Editing a minibinder against YwnA

The target is the putative HTH-type transcriptional regulator YwnA from Eubacteriales.

Target sequence: MDTRFSVAVHSLILIAKSDIPLTSEQIAASAGVNPSYVRKILTSLRNAGIISAHRGIRGFRMNSDADTLSLLQIYQEVCEQNLTLFDIHQNPNDQCIVGRHIQQVLGDMFKTLEQEMAMKMQEQTLGDCIDAILMREQKSI

Starting binder sequence: SEEAMIEFILNMFARKGRRKGYEMTAEEIESLRSRMEDEGIEAVVKSLAGEAALEGFFDNPFAQNFVFERLLEELRRARNQ

All structures and binding effects described here are computed, and none has been measured.

The first candidate carries S1Q, and predicted binding is about the same. At the binder's N-terminus, serine and glutamine alike only graze target Gln138, so the longer side chain adds little. The template, meaning the best design so far, remains the starting sequence.

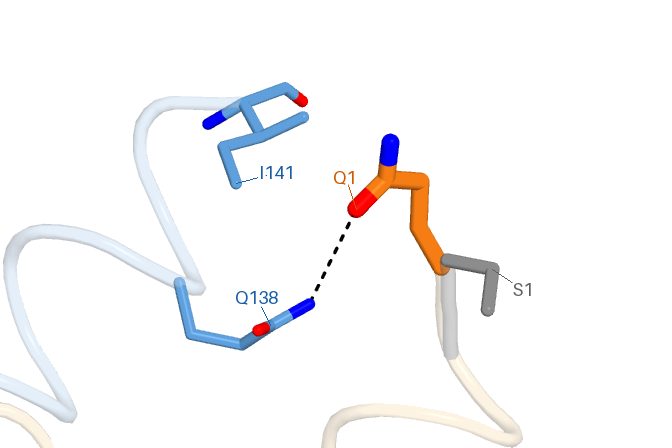
S1Q is shown near target Gln138 and Ile141, with the old side chain gray, the new one orange and target residues blue. Dashes in these pictures mark polar contacts in a single prediction; the discussion ignores those that don't recur across predictions.

With F58L/D59E, predicted binding is weaker. In the template's loop, Phe58 rests against target Met135 and Lys139, while Asp59 forms a salt bridge with target Arg136. The candidate cannot be placed reliably on the target, so its contacts are unknown. Neither edit can be blamed alone, and both are dropped.

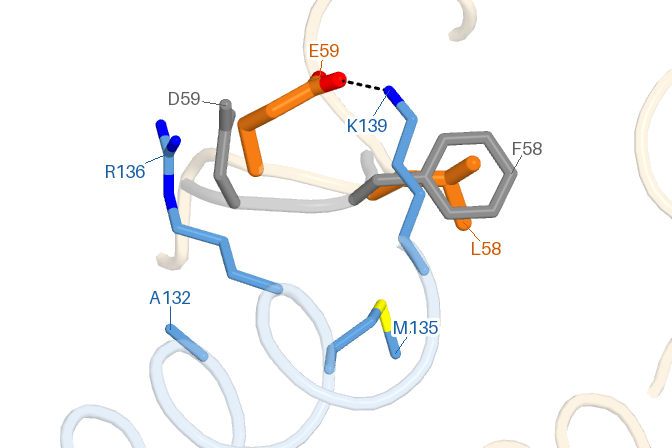
F58L/D59E is shown with target Ala132, Met135, Arg136 and Lys139.

F58I alone weakens predicted binding. Isoleucine still meets target Met135 and Lys139, but a branched side chain may cover them less well than a flat ring. Farther away, binder Arg19 loses its hydrogen bond to target Thr125. Phe58 stays.

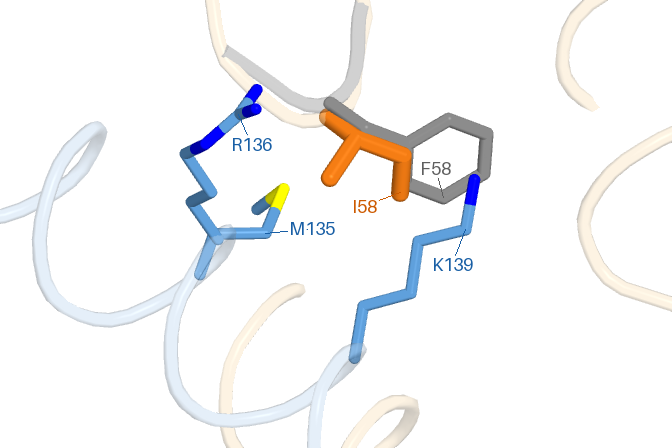
F58I is shown with target Met135, Arg136 and Lys139.

The next candidate, R19T/F62D, is predicted to bind more weakly. In binder helix 1, Arg19 forms salt bridges with target Asp67 and Asp128, and in helix 5, Phe62 lies against target Lys120 and Gln124. Removing a positive charge and adding a negative one may suit this acidic surface poorly, but the modelled complex is too uncertain to show it. The template is unchanged.

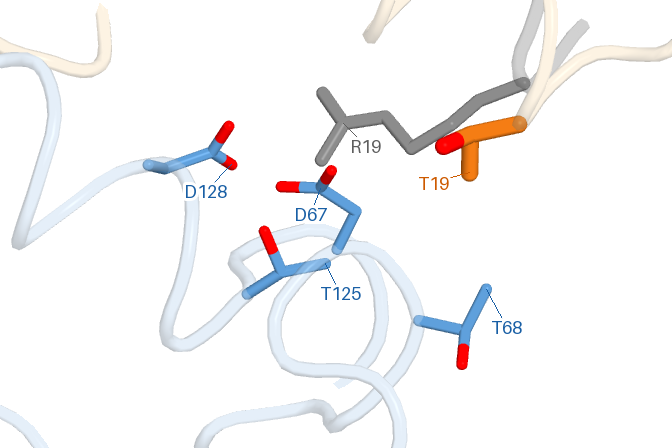
R19T is shown with target Asp67, Thr68, Thr125 and Asp128.

R19N/N65T gives stronger predicted binding. Binder Asn19 gives up arginine's salt bridges and its hydrogen bond to target Thr125, but touches and hydrogen-bonds to target Asp67. In helix 5, Thr65 keeps asparagine's hydrogen bond to target Gln124 and loses the one to Asp128. Meanwhile binder Lys16 gains a salt bridge with target Asp131. Compact polar groups may let the interface settle more comfortably, although the two edits' contributions cannot be separated. Both enter the template.

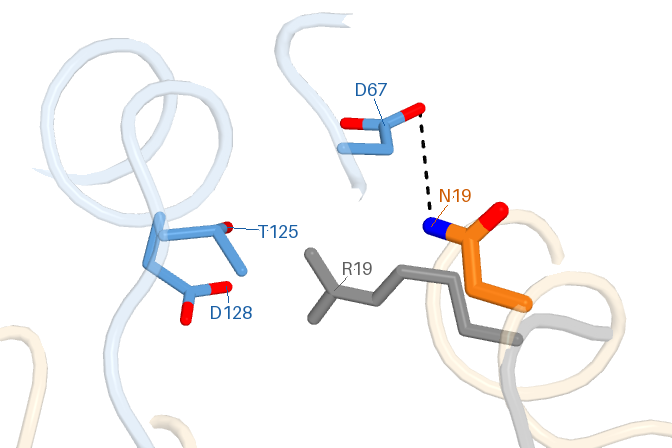
R19N is shown with target Asp67, Thr125 and Asp128.

After M12F, predicted binding is weaker. Either residue at this helix 1 position contacts target Asp131 and Met135, but with the ring present, binder Met5 loses target Met135 and binder Phe8 loses target Asp131. A rigid ring probably displaces neighbors that flexible methionine accommodates. Met12 is retained.

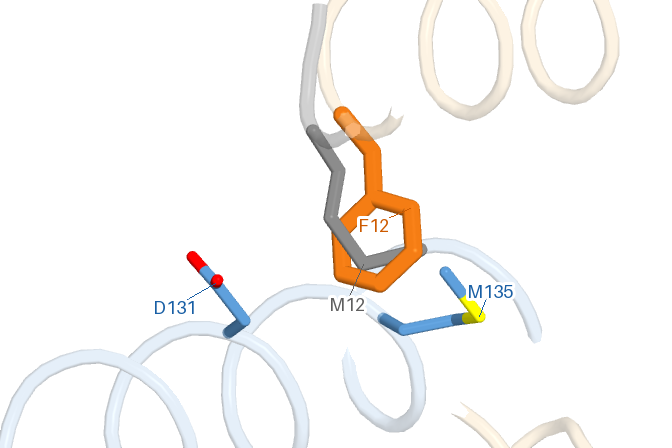
M12F is shown with target Asp131 and Met135.

The candidate D59W/F62M strengthens predicted binding. In the binder's loop, Asp59 offers a salt bridge to target Arg136. Trp59 instead lies against target Arg136 and Lys139, with a backbone hydrogen bond to that arginine. A broad aromatic ring generally suits the long hydrocarbon stems and positive tips of such residues. Binder Met62 preserves phenylalanine's contacts with target Lys120 and Gln124. The gain belongs to the pair, and both edits are carried forward.

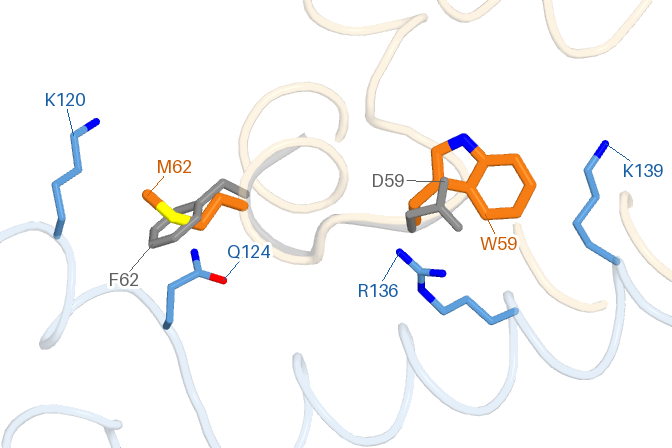
D59W/F62M is shown with target Lys120, Gln124, Arg136 and Lys139.

With M5E/F58H, predicted binding is much weaker. Met5 in binder helix 1 nestles against target Met135, Gln138 and Lys139, whereas glutamate hardly reaches them. Binder His58 keeps phenylalanine's partners, but Trp59 loses its backbone hydrogen bond to target Arg136. Both edits bring polarity near target Met135, a plausible cost that a new contact from binder Ile9 does not repay. Neither is kept.

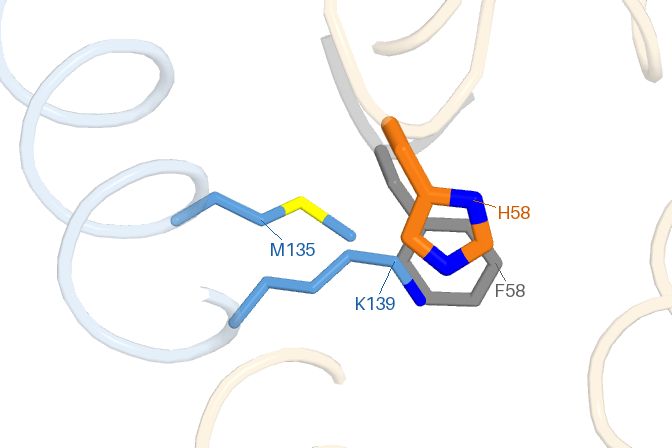
F58H is shown with target Met135 and Lys139.

F8L/K16Q, both in helix 1, makes predicted binding weaker. Binder Phe8 covers target Asp131, Leu134 and Met135, and leucine trades the first of these for Gln138. Binder Gln16 cannot form lysine's salt bridges with target Asp128 and Asp131. Elsewhere in the binder, Ser1 and Ile9 gain contacts, while Asn19 loses packing against target Asp67 and Phe58 against target Met135. Losing the ring, the charge or both could be responsible, and the template stands.

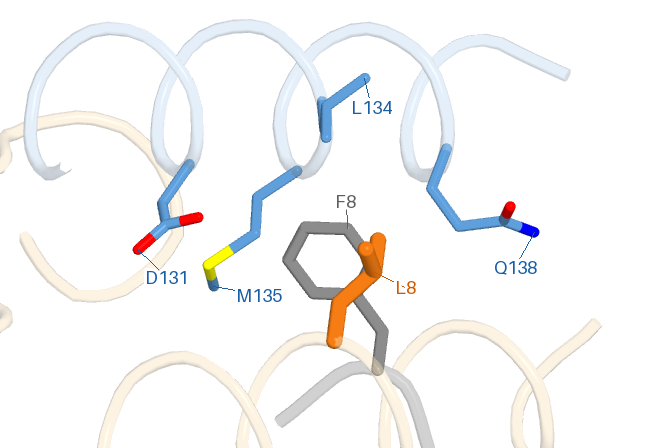
F8L is shown with target Asp131, Leu134, Met135 and Gln138.

For I9F, predicted binding is far weaker. Ile9 in binder helix 1 only brushes target Met135, and the candidate has no dependable bound arrangement. The ring may crowd the interface or the binder's own core, but contacts cannot settle this. Ile9 stays.

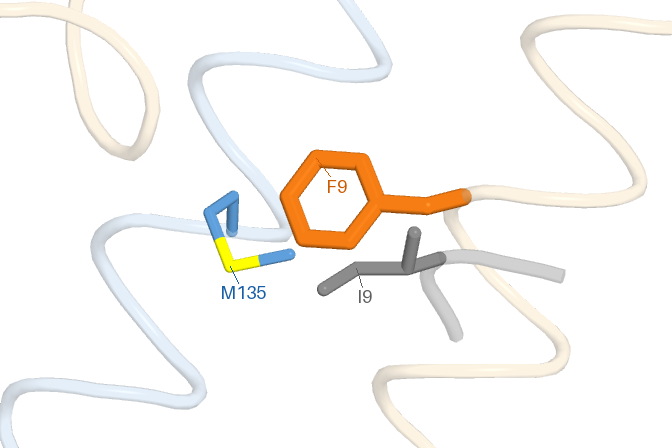
I9F is shown with target Met135.

A4V/F58Y leaves predicted binding essentially unchanged. In binder helix 1, Val4 sits against target Gln138, which alanine scarcely reaches. Binder Tyr58 contacts target Met135 and Lys139 as phenylalanine does, suggesting that either six-membered ring is acceptable. With no clear gain, the edits are not adopted.

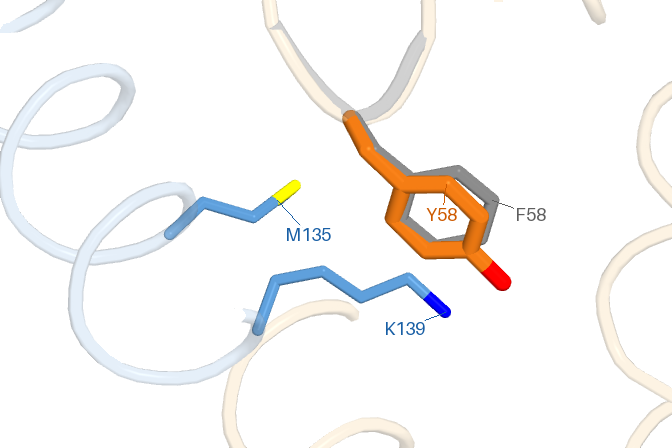
F58Y is shown with target Met135 and Lys139.

The pair F8I/N19M yields weaker predicted binding. Binder Ile8 contacts only target Gln138, abandoning Asp131, Leu134 and Met135, while binder Met19 touches target Asp67 as asparagine does. As in the Leu8 candidate, binder Ser1 and Ile9 gain contacts and Phe58 slips off target Met135. This recurrence hints that Phe8 helps seat the binder, though neither candidate isolates it. Both edits are discarded.

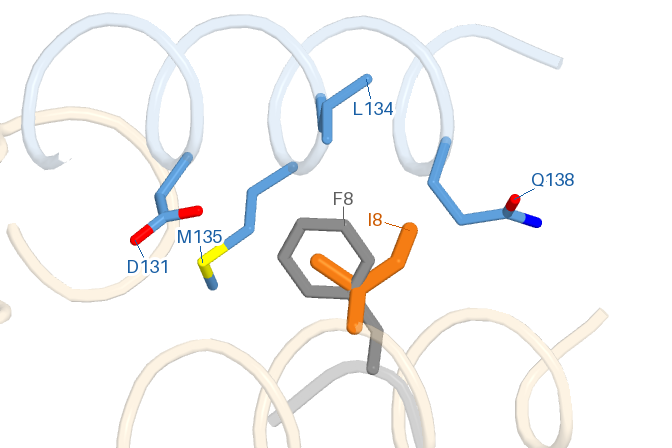
F8I is shown with target Asp131, Leu134, Met135 and Gln138.

With F58L/P61L, predicted binding becomes much weaker. Pro61 in binder helix 5 fits against target Asp128 and Ala132, near where binder Phe58 meets target Met135 and Lys139. The leucines remove both a backbone constraint and an aromatic face, which may unsettle this region, but no reliable placement emerges to confirm it. The template keeps both original residues.

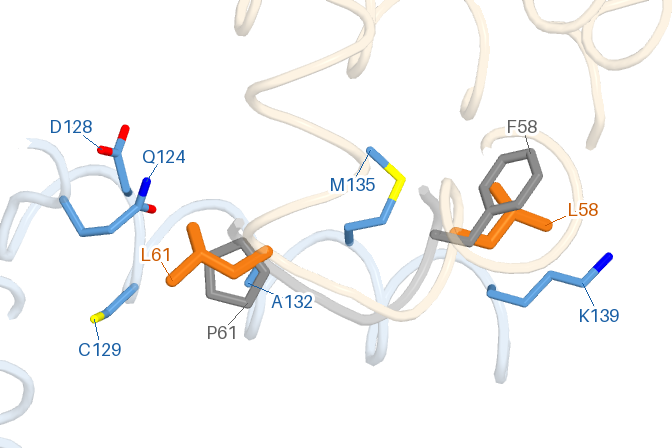
F58L/P61L is shown with target Asp128, Ala132, Met135 and Lys139.

F58I, now made on the current template, again gives weaker predicted binding and is set aside. Target Met135 and Lys139 remain its partners, so the contacts alone do not explain the loss. Seeing it in two backgrounds supports a preference for phenylalanine's shape.

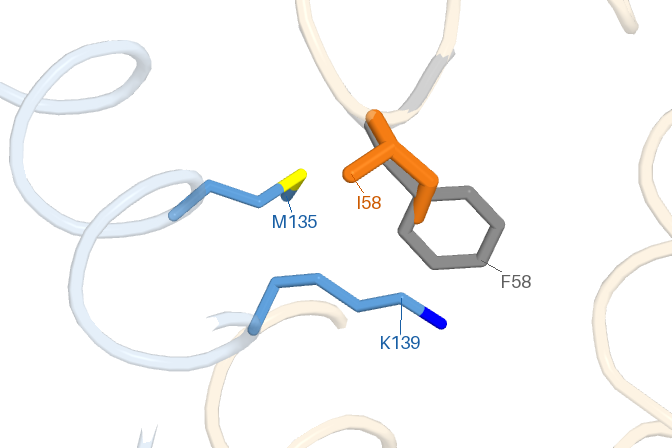
F58I is shown with target Met135 and Lys139.

L48E makes predicted binding far weaker. Neither leucine at this position in binder helix 3 nor its replacement has a lasting contact with the target. The effect is presumably indirect, perhaps a charge disturbing the binder's hydrophobic packing. Leu48 is retained.

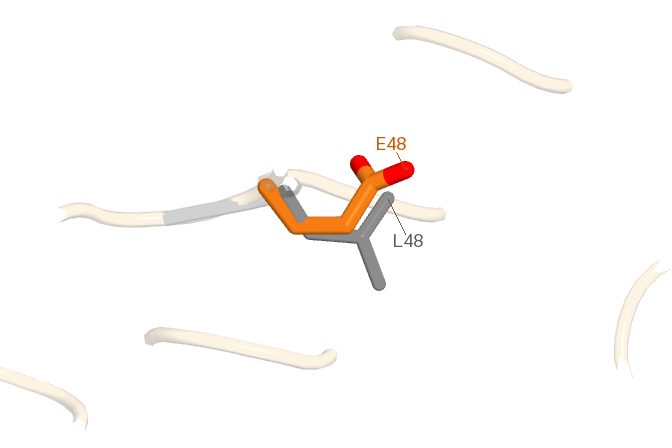
L48E is shown with no target residue close enough to draw.

With N11D, predicted binding is stronger. This helix 1 position makes no persistent target contact before or after, so the interface offers no direct explanation. Aspartate might help position binder Arg15, one helical turn away, but that is conjecture. The edit joins the template.

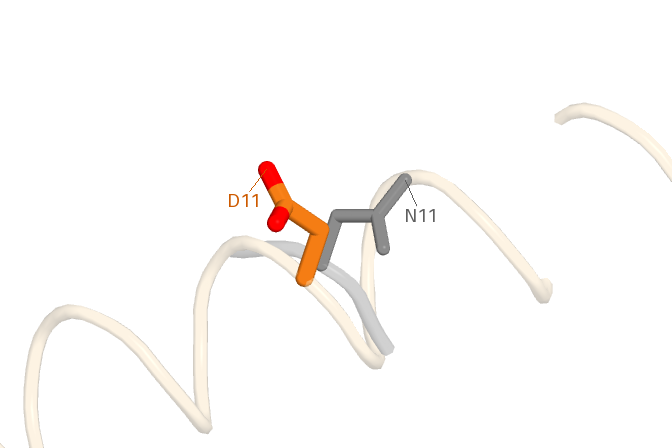
N11D is shown with no target residue near enough to appear.

The candidate F58L/W59D has much weaker predicted binding. Binder Leu58 keeps target Lys139 but loses Met135. Binder Asp59 retains the packing and backbone hydrogen bond with target Arg136, and replaces packing against Lys139 with a salt bridge. Binder Gln64 also loses target Ala132. The new charge pair apparently cannot make up for removing both aromatic rings from the loop, and neither edit is kept.

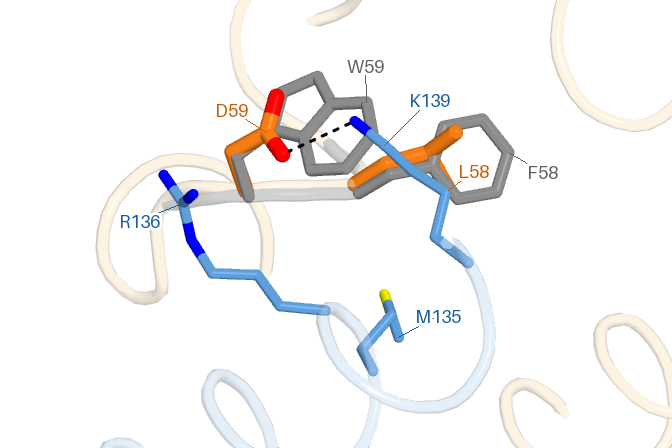
F58L/W59D is shown with target Met135, Arg136 and Lys139.

The best design overall carries N11D/R19N/D59W/F62M/N65T. Its interface is modelled with confidence, and its predicted binding is much stronger than that of the starting design.

Final binder sequence: SEEAMIEFILDMFARKGRNKGYEMTAEEIESLRSRMEDEGIEAVVKSLAGEAALEGFFWNPMAQTFVFERLLEELRRARNQ

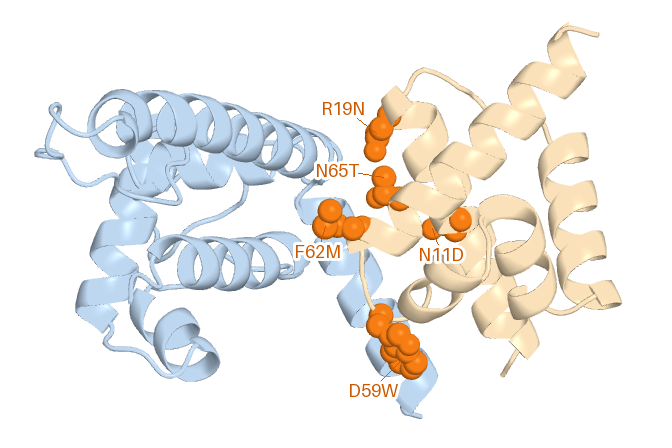
The final complex is shown with the target pale blue, the binder pale orange and the side chains that differ from the start as orange spheres.

Against this target, the predictions favor a largely hydrophobic enclosure around target Met135, built from binder Met5, Phe8, Met12 and Phe58, with Gln64 alongside. They prefer flexible methionine at position 12 and appear to prefer phenylalanine at 8 and 58, with tyrosine tolerated at 58. Trp59, against target Arg136 and Lys139, is favored together with Met62, against target Lys120 and Gln124. Between them, binder Pro61 fits against target Asp128 and Ala132.

Around that core, the favored design keeps positive Arg15 and Lys16 opposite target Asp131 and Asp128, and compact polar Asn19 and Thr65 beside target Asp67 and Gln124. Away from direct contact, the predictions favor binder Asp11 and Leu48. They argue against phenylalanine at binder positions 9 or 12, isoleucine at 58 and glutamate at 48. Less directly, through paired edits, they also discourage making positions 5 and 58 strongly polar or stripping the loop of its aromatic rings.